# Loop mutations in a nanobody modelled against an acyl-CoA thioesterase

The nanobody covered a surface of an alphaproteobacterial acyl-CoA thioesterase where a helix bearing acidic, basic and small nonpolar side chains lay beside a largely hydrophobic strand.

Target sequence: MSEAPVAQFWFAATALPEHIDELGHVNNKVYVAWAEEAGVRHWRAFATPAEQAQYVWVAARFEMDFLRETKLGETLRVETWLGELRGAHFDRHVRILGADGKERARAKTTWALLDAVKRRPARVPIELAERFARTVC

Starting nanobody: QVQLQESGGGLVQSGGSLRLSCAASRNLFSLSETGWYRQAPGNQRELVASIFLVGSKEYVDSVKGRFTISRDIAENTVYLQMNSLNPEDTAVYYCKGSRFSLFSFGGYWGKGTQVTVSS

Predicted complex (target, then binder):
């Protein structure tokens, strides 16, 4: 039974010539970059300018499964949603779907919030966490 | 540390075009995202367009169809082609490079270049 949550944010991507390795498929490093992009774009879309100036995110842990190949010119949907929040940390989930609806890759990251000025961990403000939890693309 | 140098600003008539350049002091692949922001007097600095490491592009709605971001990896340069300019595009344009990798973060700004669109 599929239980995957509805994406809180998504964007479209295209497999470009510079993404393709000598075997004719998207290089695995590209999926990692798309997963990072999802977090950045989600943050930018819903954090206020003040929050973006005050806080930065860093990954403490990154896990990715590479499930299916992607060929030149294919379009992809990169979806993300937030998981468990634990003080200054939360999980971010990413799935990368082809036009056929099948997963090309799947990731889970653990992100830490840092105070950009003090350069140390910051507790995620409750108002920010609630806003992130409500966002849909 | 990355240094960014903008060029290509200036005065142009409404309906005209300009091309901004942002030369980076280091390989563009050391940055997760490079982009253009602008700030008109009295306003917040706003994203105009950006290009991510893997080539994904983002534009603010007001410039879609008129502005194009691109890059030349060999020259470590990001460009903003601005067509069909109108006076509301008048602002100081800043290049920003961002690094948000698994183990580091940081952002770098250029000094800005003035774009003025006359009616």

Numbering is sequential along each chain rather than by antibody convention. Initially, the binder's CDR1 and CDR2 engaged the helix around target E37 to R44, while CDR3 reached the strand around target V56 to F62. All structures and outcomes here were computed, and no affinity was measured. Each round mutated the working design, the best so far, and was compared with it.

## Round 1: L to Y at position 53, S to W at position 101

Binder L53 (CDR2) lacked a consistent partner, and S101 (CDR3) only grazed target E36. Predicted affinity rose sharply, and both mutations were kept. Y53 rested against target A33, while W101 hydrogen-bonded to target E36 and packed against E36, A59 and F62. Binder S32 also bonded to E36. Either ring may have helped by covering unused surface.

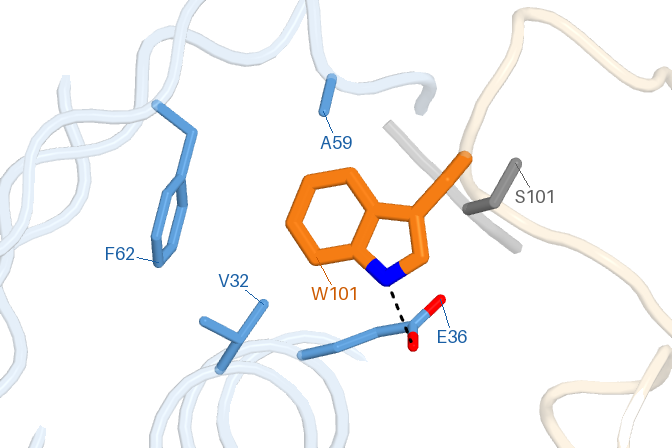
S to W at position 101 (old side chain gray, new orange), with target V32, E36, A59 and F62 in blue. Dashes in these pictures mark polar contacts in a single prediction; the description keeps to bonds found in a majority of the models.

## Round 2: F to W at position 100, F to V at position 105

In CDR3, F100 touched target E36 and V40, and F105 covered target V56, V58 and L114. The variant underperformed in silico and was dropped. W100 kept the same partners, but V105 retained only V58. Reduced hydrophobic coverage plausibly outweighed a new contact between binder L102 and target A59.

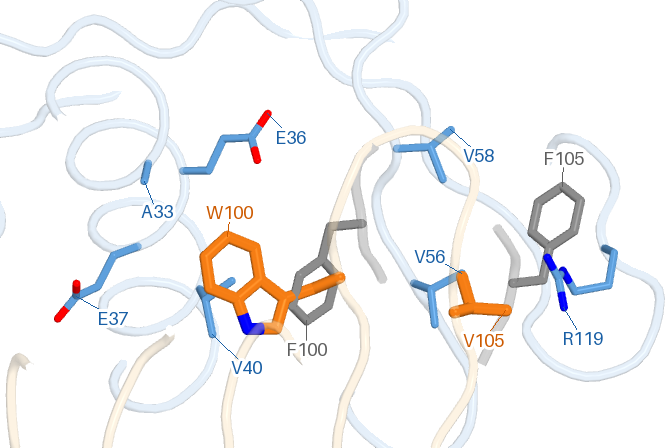
Binder W100 and V105 replacing phenylalanines, near target E36, V40, V56 and V58.

## Round 3: F to Y at positions 100 and 105

The same phenylalanines, lying on the target's helix and strand, each received a hydroxyl. The modelled interaction got stronger, and both tyrosines were carried forward. Y100 touched target V40 and V56 and formed a backbone-to-backbone hydrogen bond with A59. Y105 preserved the hydrophobic contacts, adding packing and a backbone hydrogen bond with target R119. Gaining polar bonds while keeping the rings probably helped.

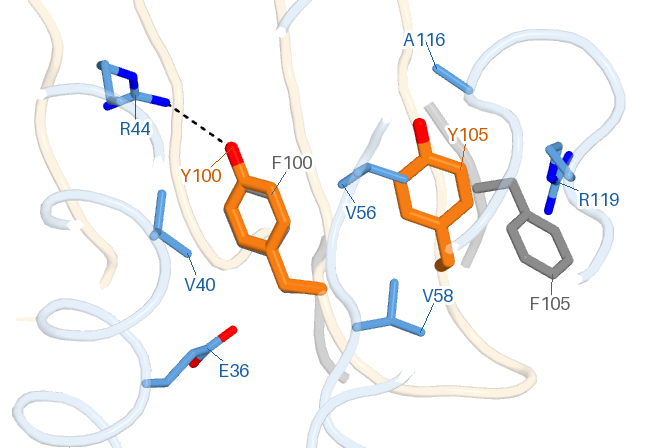
F to Y at positions 100 and 105, near target V40, V56 and R119.

## Round 4: Y to S at position 53, Y to L at position 100

Binder Y53 now only brushed target A33, while Y100 lay against target V40 and V56. Predicted affinity fell, so neither mutation was kept. S53 still brushed A33. L100 held the backbone bond to target A59 but lost the packing, and binder W101 stopped packing against target E36. Leucine may have filled this space less well than a flat ring.

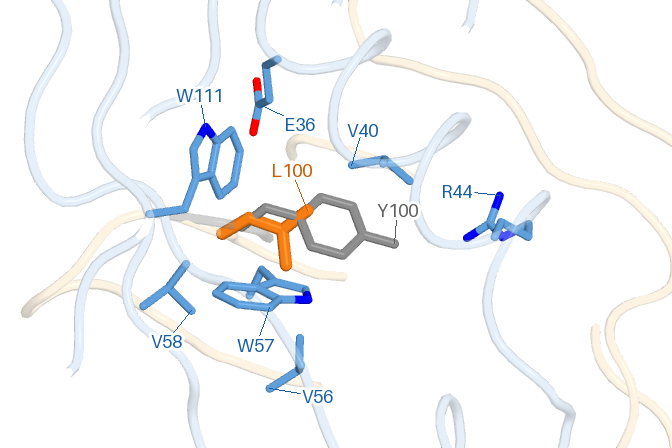
Y to L at position 100, near target E36, V40 and V56.

## Round 5: S to R at position 32, F to L at 52, G to T at 106

Binder S32 (CDR1) hydrogen-bonded to target E36, F52 (CDR2) covered target E37, V40 and R41, and G106 (CDR3) skimmed target R119. This combination underperformed badly in silico and was discarded. The binder could not be placed reliably, leaving no contacts to explain why.

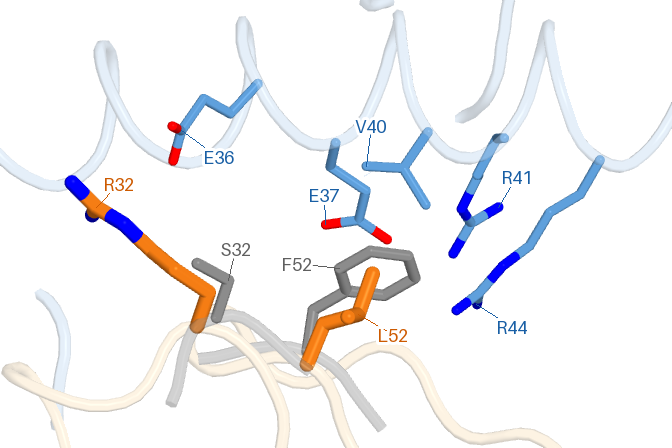
Binder F52 and S32 becoming L and R, near target E36, E37 and R41.

## Round 6: F to Y at position 52, W to N at position 101

Binder F52 sat on the helix, and W101 spanned target V32, E36, A59 and F62. The modelled interaction got much weaker, and the working design stood. Y52 exchanged target V40 for a hydrogen bond to R44, N101 scarcely reached target E36, and binder Y105 lost its packing against target R119. Removing the broad indole was a likely cost.

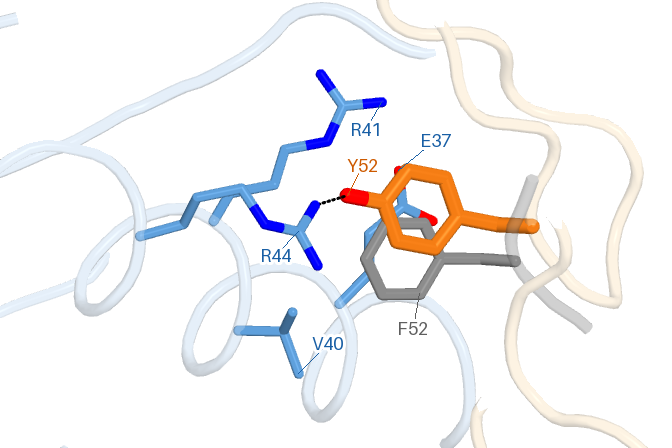
F to Y at position 52, near target E37, V40, R41 and R44.

## Round 7: V to F at position 54, S to L at position 56

In CDR2, V54 touched target H19 and V30, with a backbone hydrogen bond to H19, and S56 hydrogen-bonded to target E37. Predicted affinity fell steeply, and the pair was rejected. No dependable binding geometry emerged. Leucine cannot replace serine's hydroxyl, and either larger residue might have crowded the loop.

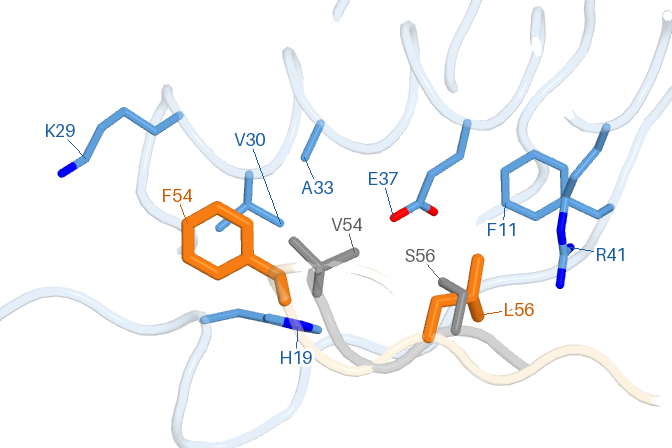
Binder V54 and S56 becoming F and L, near target H19, V30 and E37.

## Round 8: W to Q at position 101, Y to Q at position 105

Binder W101 bridged target E36 and the strand, while Y105 covered target V56, V58, L114 and R119. In silico, the glutamines underperformed by a wide margin and were dropped. Q101 had no stable partner, Q105 kept only V56, and binder L102 lost target V58. Flexible amides apparently substituted poorly for rings on these largely nonpolar patches.

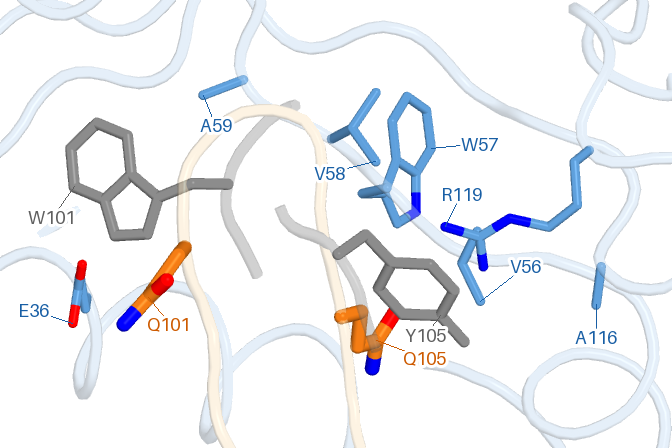
Binder W101 and Y105 becoming Q, near target E36, V56 and R119.

## Round 9: F to Y at position 52, Y to H at position 100

Binder F52 and Y100 both touched target V40, with Y100 also reaching V56. The modelled interaction got weaker, and both mutations were discarded. Y52 kept its helix packing and bonded to target R44, and binder K57 gained a backbone bond to target R41, but H100 lost V56. Round 6 shared Y52 and fared worse, suggesting that N101 cost more than H100.

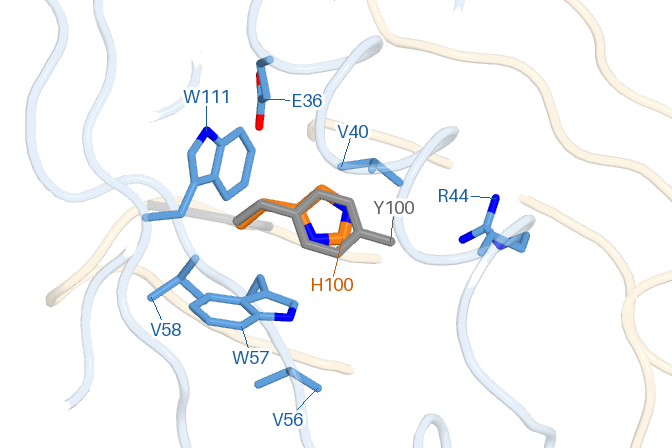
Y to H at position 100, near target V40 and V56.

## Round 10: L to E at position 102, Y to F at position 105

In CDR3, L102 touched target V58 and A60 and paired with the A59 backbone, while Y105 covered target V56, V58, L114 and R119. Predicted affinity rose, making this the working design. E102 only grazed V58, and F105 now met target L114, A116, R119 and R120. Binder Y100 gained target E36 and W111, and binder F103 gained L114. This repacking may have outweighed the lost contacts.

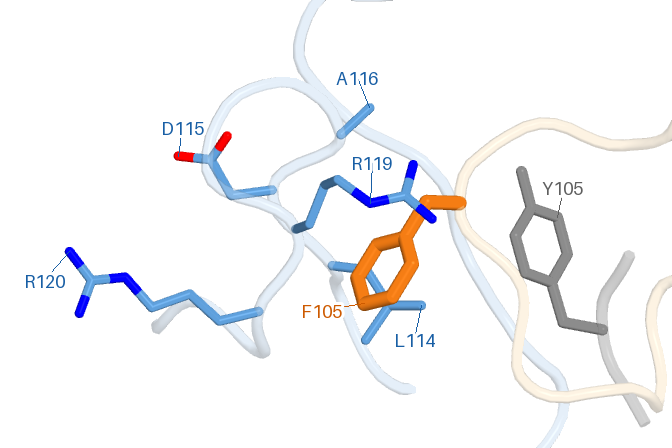
Y to F at position 105, superimposed near target L114, A116, R119 and R120.

## Round 11: F to W at position 52, F to T at position 105

Binder F52 lay on the helix and F105 on the patch around target L114. A much weaker modelled interaction left the working design unchanged. W52 kept the same partners, but T105 retained only target R119. Binder Y100 lost target W111 while gaining hydrogen bonds to E36 and R44, which seemingly could not offset the lost packing.

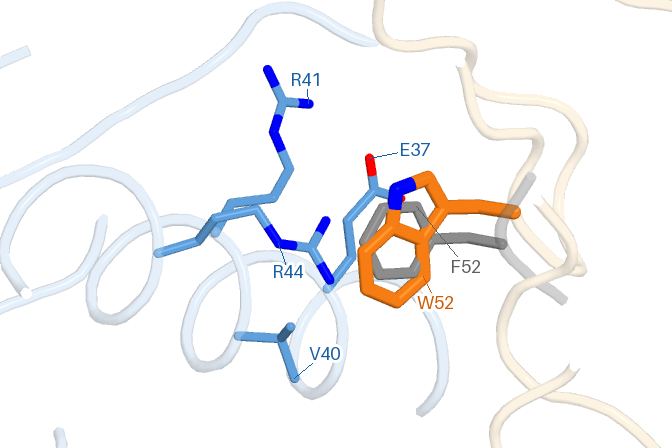
F to W at position 52, near target E37, V40 and R41.

## Round 12: S to I at position 56, E to I at 102, G to L at 106

Binder S56 hydrogen-bonded to target E37, whereas E102 and G106 lightly touched target V58 and V56, respectively. Predicted affinity fell sharply, and nothing was retained. The complex was too uncertain to interpret, although losing the serine hydroxyl was again a possible cause.

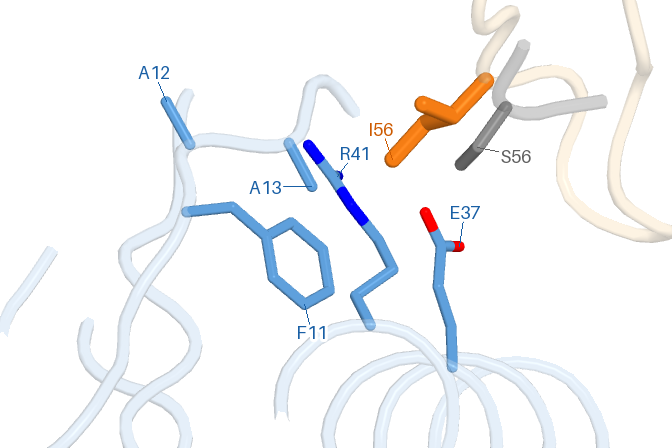
S to I at position 56, near target F11, E37 and R41.

## Round 13: F to R at position 52, F to V at position 103

Binder F52 covered target E37, V40 and R41, and F103 (CDR3) touched target L114. The pair greatly underperformed in silico and was set aside. No reliable placement was found, so repulsion of R52 by target R41 and R44 remained conjecture.

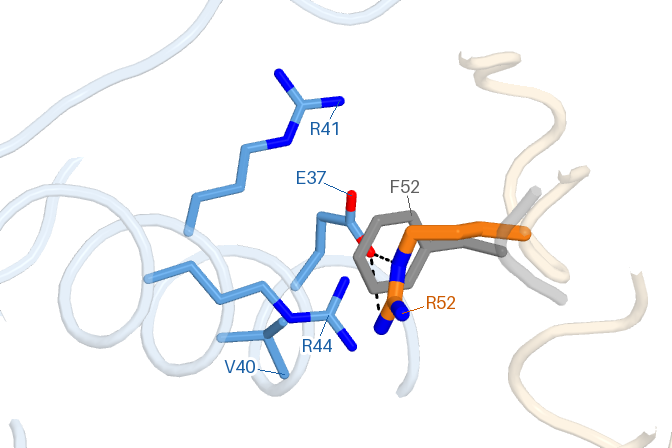
F to R at position 52, near target E37, R41 and R44.

## Round 14: Y to F at position 100, W to G at 101, F to G at 105

Binder Y100 touched target E36, V40 and W111, W101 met target E36, A59 and F62, and F105 covered the L114 patch. The variant outperformed the working design in silico and replaced it.

The binder shifted, bringing F100 against target A33. G101 made backbone hydrogen bonds to target E36 and A59, and G105 to target Q52 and Y55. Binder E102 touched target V56 and formed a salt bridge with R119. Binder F103 left L114 to settle among target G39, V40, W43, W57 and W111. The glycines probably let the loop bend closer, trading ring contacts for backbone bonds and a better-buried F103.

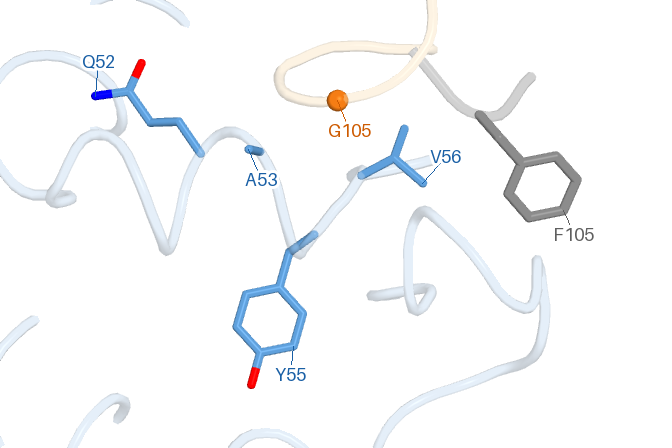
F to G at position 105, superimposed near target Q52, A53, Y55 and V56.

## Round 15: F to G at position 100, F to R at position 103

Binder F100 touched target A33, and F103 occupied the tryptophan-lined site, pairing with the target W57 backbone. The modelled interaction got far weaker, so both phenylalanines stayed. G100 only skimmed target E36, R103 found no lasting partner, and binder E102 lost its salt bridge. A charge likely suited the hydrophobic site poorly, unsettling the loop.

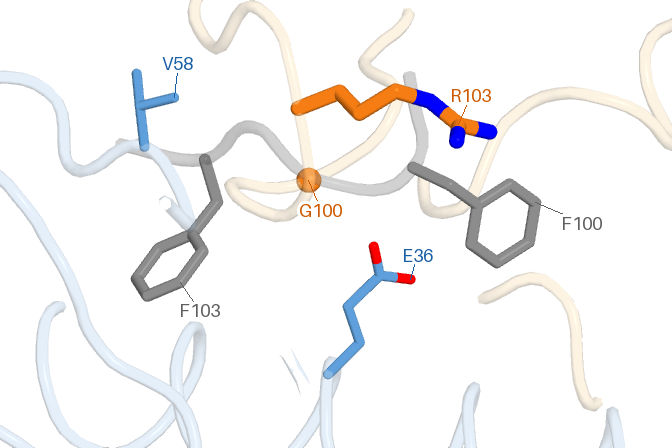
Binder F100 and F103 becoming G and R, superimposed near target E36 and V58.

## Round 16: G to Y at position 105, G to E at position 106

Binder G105 bonded to the backbone of target Q52 and Y55, and G106 grazed target R119. Predicted affinity fell, and the glycines were retained. Y105 touched target Q52 and A53 without those bonds, E106 made only glancing contacts, and binder S104 lost its bonds to target W43 and Q52. Rings at 105 had suited the earlier arrangement, but this one apparently depended on glycine's flexibility.

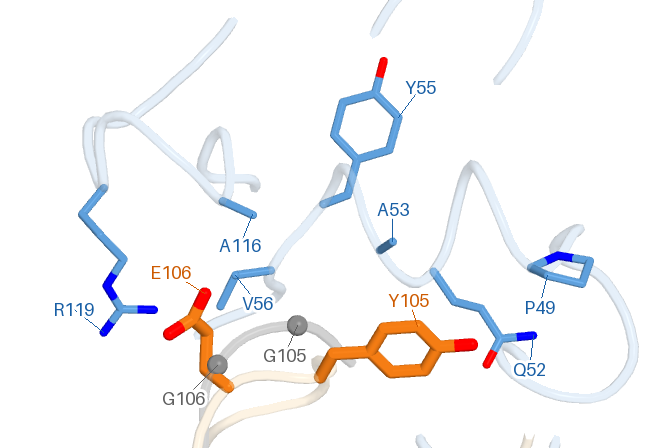
Binder G105 and G106 becoming Y and E, near target Q52, Y55 and R119.

## The resulting design and the target's preferences

The best design came from round 14 and far outperformed the start in silico. It carried L to Y at position 53, S to G at 101, L to E at 102 and F to G at 105.

Final nanobody: QVQLQESGGGLVQSGGSLRLSCAASRNLFSLSETGWYRQAPGNQRELVASIFYVGSKEYVDSVKGRFTISRDIAENTVYLQMNSLNPEDTAVYYCKGSRFGEFSGGGYWGKGTQVTVSS

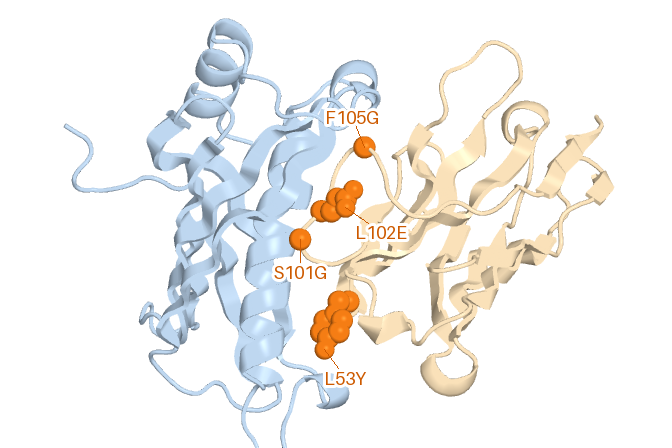
The final complex, with the target pale blue, the binder pale orange and side chains differing from the start as orange spheres.

Because mutations always came together, individual preferences remained inferences. On the helical face, the predictions favored binder F52 over target E37, V40 and R41, compact V54 beside target H19, and the S56 hydroxyl toward target E37. Binder Y53 and F100 supplied rings against target A33. Binder E33 and E58, never mutated, paired with target R44.

Along the strand, the predictions favored aromatic F103 among the target's tryptophans, acidic E102 facing target R119, and small binder residues at 101, 104 and 105 that allowed hydrogen bonding to the target backbone. They disfavored combinations that replaced F52 or F103, put bulky nonpolar residues at 56, exchanged CDR3 rings for amide side chains, or enlarged binder 105 and 106 once the loop had rearranged.